# Fitting a nanobody to 6-carboxy-5,6,7,8-tetrahydropterin synthase

A helical surface rich in glutamate and arginine poses a chemical problem: a binder must cover it while leaving its charges access to partners or water. Here that surface belongs to 6-carboxy-5,6,7,8-tetrahydropterin synthase from Gemmatimonadota, and the binder is a nanobody. All structures and binding outcomes are computed, and none comes from an assay.

Target sequence: MFLLNVKASYDSAHFLRNYKGRCENLHGHHYVVEAGLAFDDVGEGGMAFDFTDAKRHLRAIAGELDHRNINDLEPFTTLEPSAENQARWIFEEMQGRLGEMAQHLVYVRVWETPNQWAQYSLKPTW

Starting nanobody: QVQLQESGGGLVQAGGSLRLSCAASGNINPFGAKGWYRQAPGKEREFVAAITYRGYTNYADSVKGRFTISRDNAKNTVYLQMNSLKPEDTAVYYCASFPRGYWGQGTQVTVSS

Co-folded model of the target and the binder:
């Protein structure tokens, strides 16, 4: 089994609507997002997958969030823009963009800071 | 319980059109990507099209330019407009929610030559 990892970053602001505390106020992060893809063998051309396609899709999604208030972007106009919900939403956007390769997507991990992350996966990654 | 329900299949002559619908309910994430697969007799199931919540679309090469996927997020419903149909498009078409393997029961599309 091969695991391939790609990453992108975005600088975004947000606030949590139904939370008391510092996150209730508009604030920003430098996010790093990672996507992991798993393959059992190599495919056509002797590669498990072309990193360029996965990286391009992840960068496109990150670019939609970059320099934005995430609360202004669907689905975050109604879904709380926590790191957890960002990770799940990015995972699901990646699935659609990968199309027939979506079955290989294992996880998306969103780092709010260098010290903390939220991850979404369909199965445990440990 | 049925969480993905396809409709709109049938018999059509080559060059004709059909529009498939898939209503999602229950545990199907409304913000998730959805799509269509098809399976012809004696063949493996193949990807046809996918659409993300924000409207990004992906198509198999064999259907590009002839099929259009769309979604209505308020109704949690996905559509597949199939134009310029060929006998090779004959298959059972399955709505899918990515990637948990939730599938509808399928709708038969038959394209006569």
């Amino acid at each position: 089994m091969f695991l391939l990892n790609v990453k992108a970053s975005y600088d975004s602001a947000h606030f949590l609507r139904n939370y008391k505390g510092r996150c209730e106020n508009l604030h920003g992060h430098h996010y790093v997002v990672e996507a992991g893809l798993a393959f059992d063998d190599v495919g056509e051309g002797g590669m498990a997958f072309d990193f360029t396609d996965a990286k391009r899709h992840l960068r496109a999604i990150a670019g939609e969030l970059d320099h934005r208030n995430i609360n202004d972007l669907e689905p975050f106009t109604t879904l709380e823009p926590s790191a957890e919900n960002q990770a799940r939403w990015i995972f699901e956007e990646m699935q659609g963009r990968l199309g027939e390769m979506a079955q290989h997507l294992v996880y998306v991990r969103v780092w709010e800071t260098p010290n903390q992350w939220a991850q979404y996966s369909l199965k445990p990654t440990w | 319980q049925v969480q993905l329900q396809e409709s709109g299949g049938g018999l059509v002559q080559a060059g004709g059109s059909l529009r498939l619908s898939c209503a999602a309910s229950g545990n199907i994430n409304p913000f998730g990507a959805k799509g269509w697969y098809r399976q012809a007799p004696g063949k493996e199931r193949e990807f046809v099209a996918a659409i993300t919540y924000r409207g990004y679309t992906n198509y198999a090469d064999s259907v590009k330019g002839r099929f259009t996927i769309s979604r209505d997020n308020a109704k949690n419903t996905v559509y597949l407009q199939m134009n310029s149909l060929k006998p090779e498009d004959t298959a059972v078409y399955y709505c899918a929610s990515f990637p948990r393997g939730y599938w509808g029961q399928g709708t038969q599309v038959t394209v006569s030559s």

Numbering is sequential along each chain rather than by an antibody scheme. Every swap is in the nanobody, and each mutant is built on and compared with the best design so far, called the template.

## CDR2 and its neighbours

With F31->L + A33->V + R54->G in place, the target is predicted to be engaged far worse than by the template. In CDR1, F31 rests on target P75, while A33 grazes target E92 and G96. In CDR2, R54 forms a salt bridge with target E64, hydrogen-bonds to E74 and E93, and lies against W89. Glycine cannot replace that long, charged side chain, a plausible but unisolated cause. No reliable pose emerges, and the starting design remains the template.

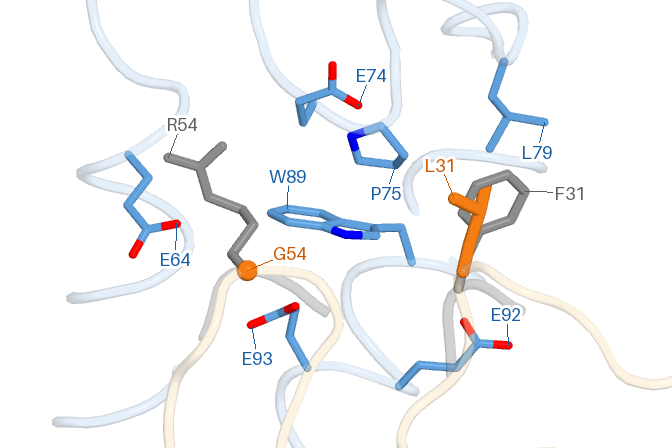
R54->G and F31->L near target E64, P75 and W89, with old side chains gray, new ones orange and target residues blue. Here and below, any dashes link polar atoms that lie close in one sampled model; the text counts only contacts that most of the models share.

What F31->I + A33->K + T52->V does to predicted binding is weaken it greatly, leaving no dependable pose. T52 in CDR2 hydrogen-bonds to target E93 and touches G96. Valine lacks its hydroxyl, isoleucine removes the ring at 31, and lysine may crowd position 33.

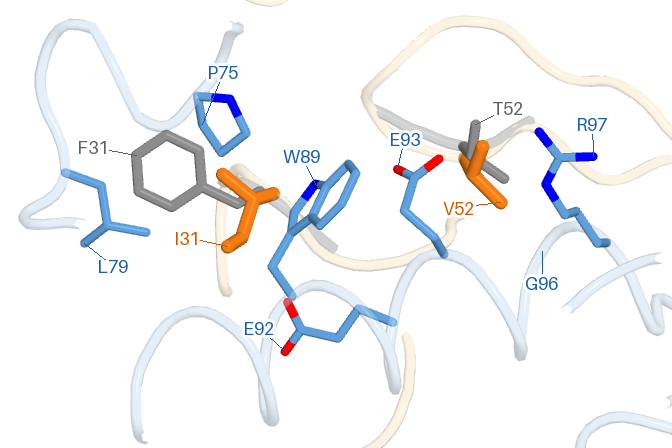
T52->V and F31->I, overlaid on the template's pose, near target P75, E93 and G96.

The mutant T52->K + Y56->E is expected to bind far more weakly than the template, and its placement is uncertain. Lysine might suit target E93, and glutamate might suit target R97, on which Y56 lies. Yet complementary charges help only if they fit, and these swaps may add too much length while sacrificing aromatic packing.

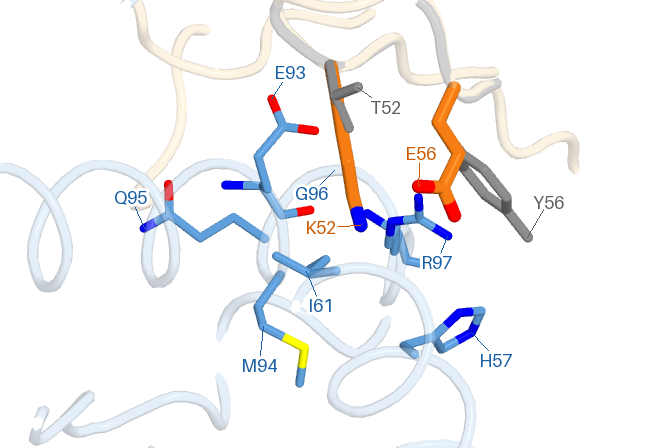
T52->K and Y56->E, overlaid on the template's pose, near target H57, E93 and R97.

With Y56->V + N58->L + R100->L, modelled engagement is far worse, without a trustworthy pose. Besides removing the ring at 56, the swaps take away the N58 amide that hydrogen-bonds to the backbone of target R97, a bond leucine's side chain cannot make. R100 in CDR3 only brushes target L122.

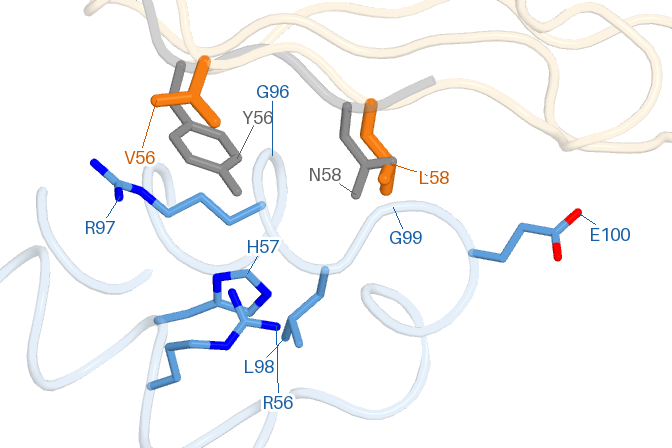
N58->L and Y56->V near target H57, R97 and G99.

A33->H + Y56->D sharply weakens predicted binding and yields no settled pose. Histidine may be too large beside target E92 and G96, and aspartate offers R97 little packing surface.

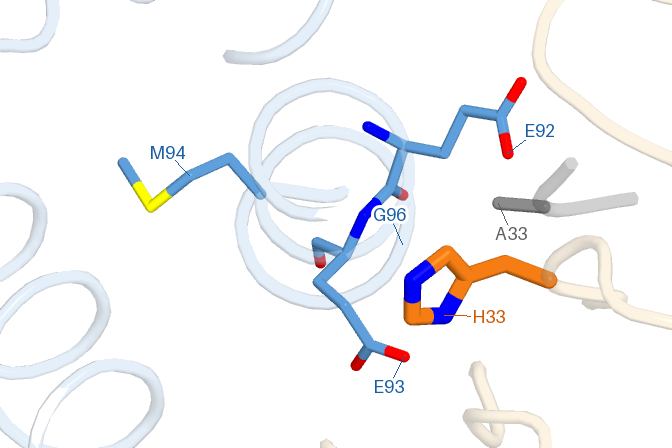
A33->H near target E92, E93 and G96.

## Along the helix around target Q95 and G96

The mutant F98->M is predicted to bind more strongly than the template. In CDR3, F98 packs against target Q95 and A102. Methionine gives up A102, keeps Q95 and adds a backbone hydrogen bond to it, while nanobody N58 gains contact with target G99. A flexible side chain may let the loop settle closer. This mutant becomes the template.

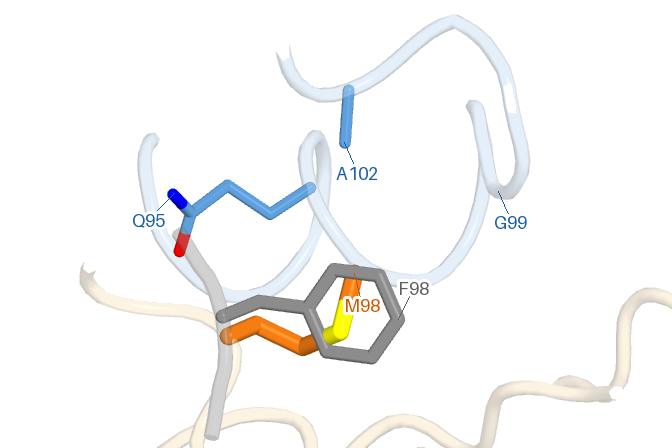
F98->M near target Q95, G99 and A102.

With A50->I in place, predicted engagement is far worse, and no credible pose is found. A50 in CDR2 sits against target G96. Glycine lets a partner come very near the helix backbone, so a larger, branched side chain probably forces the surfaces apart.

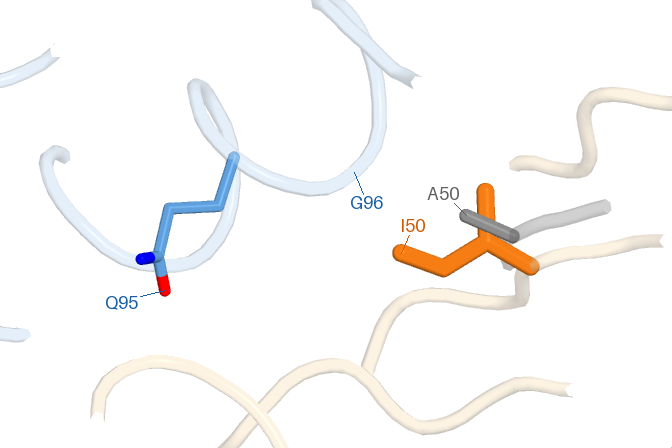
A50->I near target Q95 and G96.

T52->G + P99->S leaves predicted binding about as it is. Glycine loses the hydrogen bond to target E93 and most of the packing there. Where P99 in CDR3 only skims the target, serine touches E92 and makes a backbone hydrogen bond to Q95, which nanobody A33 now contacts too. Gains and losses may cancel, and the template stays.

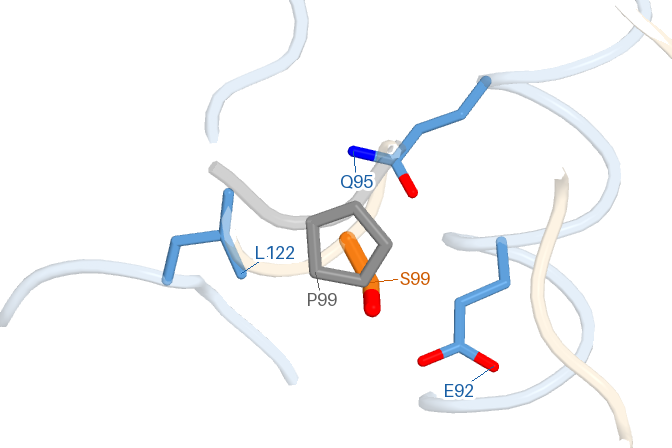
P99->S near target E92, Q95 and L122.

## Around target E74, P75 and E92

The mutant F31->W + A50->H + T52->H is expected to bind far more weakly, with no convincing pose. In the template, F31 covers target P75 and L79, while A50 and T52 lie against G96. Every swap adds bulk, so crowding is likely, particularly as enlarging position 50 alone is already unfavorable.

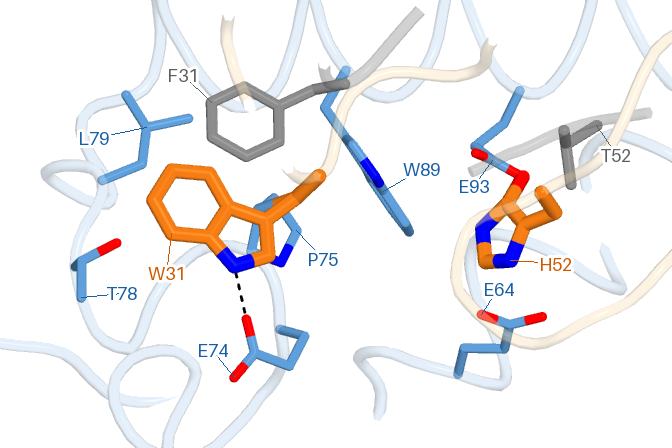
F31->W and T52->H near target P75, L79 and E93.

With Y53->F in CDR2, the target is engaged about as well as by the template in the model. The hydrogen bond from Y53 to target E74 disappears, as does that from nanobody R54 to the E74 backbone. Ring packing on target E74 and P75 survives, along with a backbone bond to E93, suggesting that the hydroxyl is dispensable. The template keeps tyrosine.

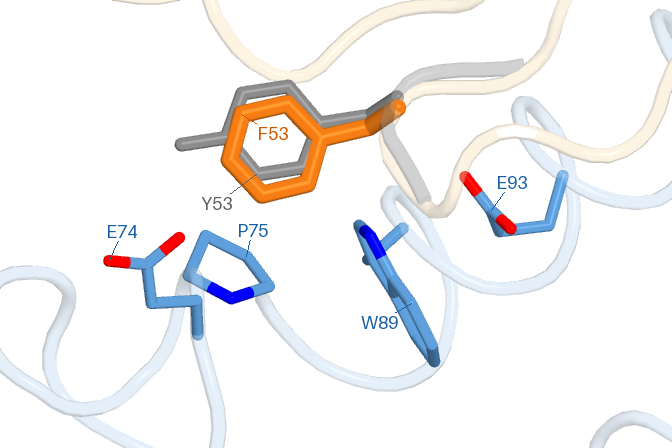
Y53->F near target E74, P75 and E93.

What G32->S does to computed binding is weaken it. Both residues in this CDR1 position only graze target E92, so the contacts do not explain the loss.

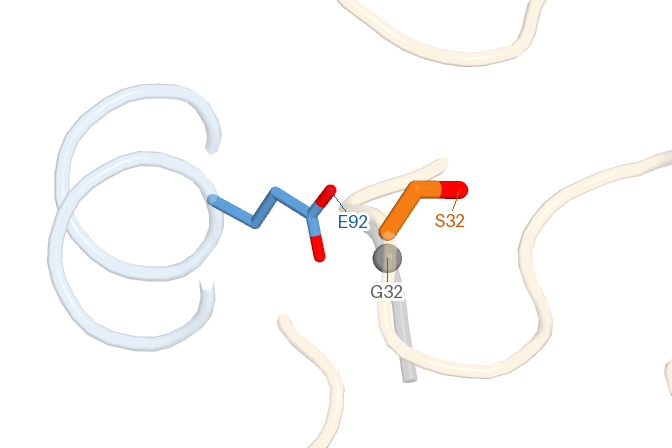
G32->S near target E92.

The mutant N29->D + R54->Y + R100->K is predicted to bind far more weakly and has no reliable pose. N29 in CDR1 hydrogen-bonds to target E92, which may repel aspartate. Tyrosine cannot form the salt bridge with target E64. Lysine retains the positive charge of R100, which by now packs on target L122 near the like-charged K123.

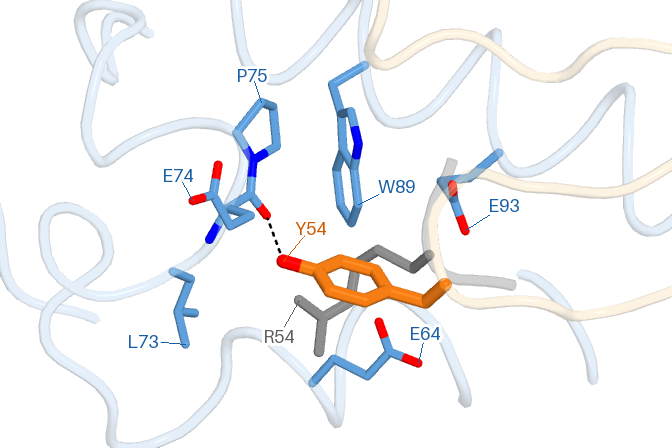
R54->Y near target E64, E74 and W89.

With F31->L + Y53->F + Y56->Q, predicted engagement is far worse and the pose is unresolved. Since Y53->F alone is tolerated, suspicion falls on losing the rings of F31, over target P75 and L79, and Y56, over target H57 and R97.

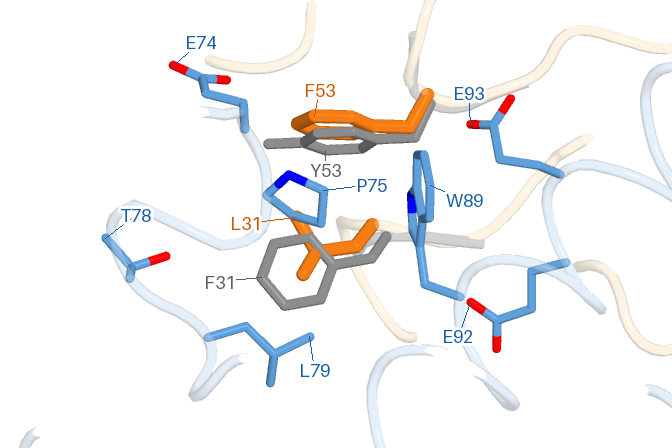
Y53->F and F31->L near target E74, P75 and L79.

## Facing target E92 and E93

T52->A + P99->S greatly strengthens predicted binding. Alanine loses the hydrogen bond to target E93 but still packs on E93 and G96, and serine, much like proline, makes only glancing contact. Nanobody A33 gains packing on target Q95, and R54 regains a backbone bond to E93. This mutant differs from T52->G + P99->S only by a methyl group, which probably fills space that glycine leaves empty. Serine's own contribution is unknown. Both swaps enter the template.

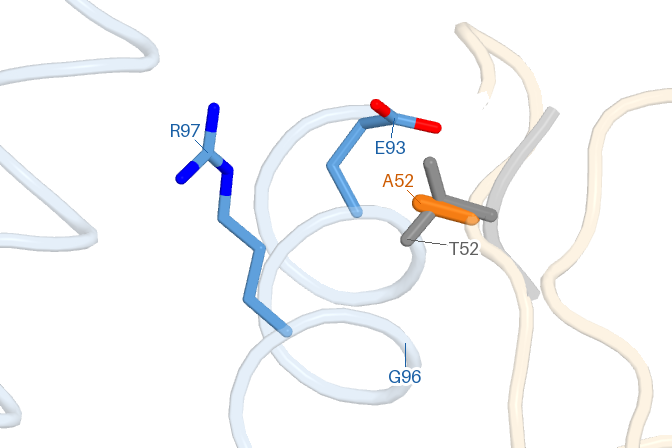
T52->A near target E93, G96 and R97.

The mutant N29->S + Y53->K + R54->N is expected to bind far more weakly, and cannot be placed with confidence. Serine may not reach target E92, lysine removes the ring over E74 and P75, and asparagine has no charge to pair with E64.

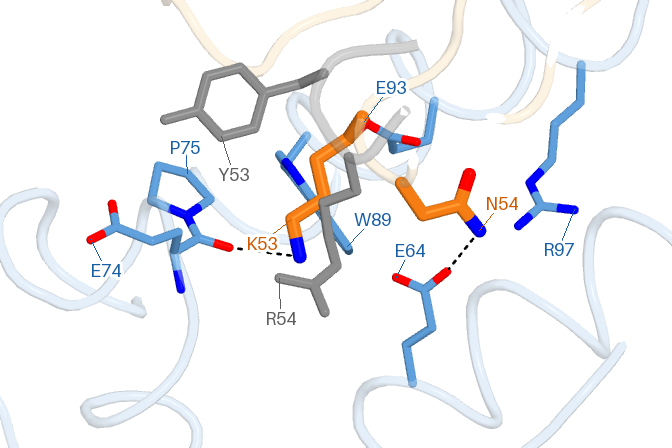
R54->N and Y53->K near target E64, E74 and P75.

With N29->F + G32->N + G101->D in place, the target is predicted to be engaged better than by the template. Phenylalanine exchanges the hydrogen bond to target E92 for packing on L79, R88 and E92, and asparagine packs on E92 where glycine only grazes it. Position 101 in CDR3 makes no lasting contact before or after. Nanobody A33 gains a backbone hydrogen bond to target E92, while M98 reaches target G99 and S99 reaches L122. Broader packing may explain the gain, though no swap is isolated. All three are kept.

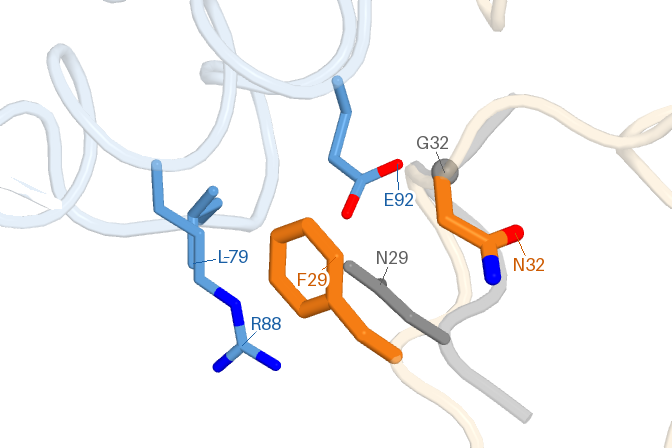
N29->F and G32->N near target L79, R88 and E92.

## What the site asks of a binder

The best design carries N29->F + G32->N + T52->A + F98->M + P99->S + G101->D. It has a confidently modelled interface and is predicted to bind far better than the starting nanobody.

Final nanobody: QVQLQESGGGLVQAGGSLRLSCAASGNIFPFNAKGWYRQAPGKEREFVAAIAYRGYTNYADSVKGRFTISRDNAKNTVYLQMNSLKPEDTAVYYCASMSRDYWGQGTQVTVSS

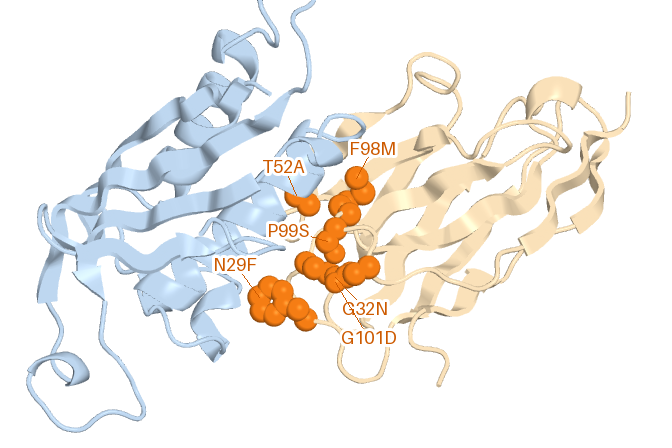
The final complex, with the target pale blue, the nanobody pale orange and side chains that differ from the start as orange spheres.

The predictions favor small side chains against the helix around target E93 and G96, with alanine at nanobody positions 33, 50 and 52. Aromatic rings surround them: F29 and F31 at target L79, tyrosine or phenylalanine at 53 over P75, Y56 over H57 and R97, and framework F47 over G99 and E100. Nanobody R54 supplies a positive partner for target E64, N58 an amide for the R97 backbone, and M98 a flexible fit against Q95.

The predictions argue against bulk at position 50 and against serine at 32, although asparagine there is accommodated in combination. They also discourage enlarging 33 or 52, replacing R54 and removing the rings at 31 or 56, but that evidence comes from combined swaps. Overall, they favor close packing and backbone hydrogen bonds over adding charges simply because the target is charged.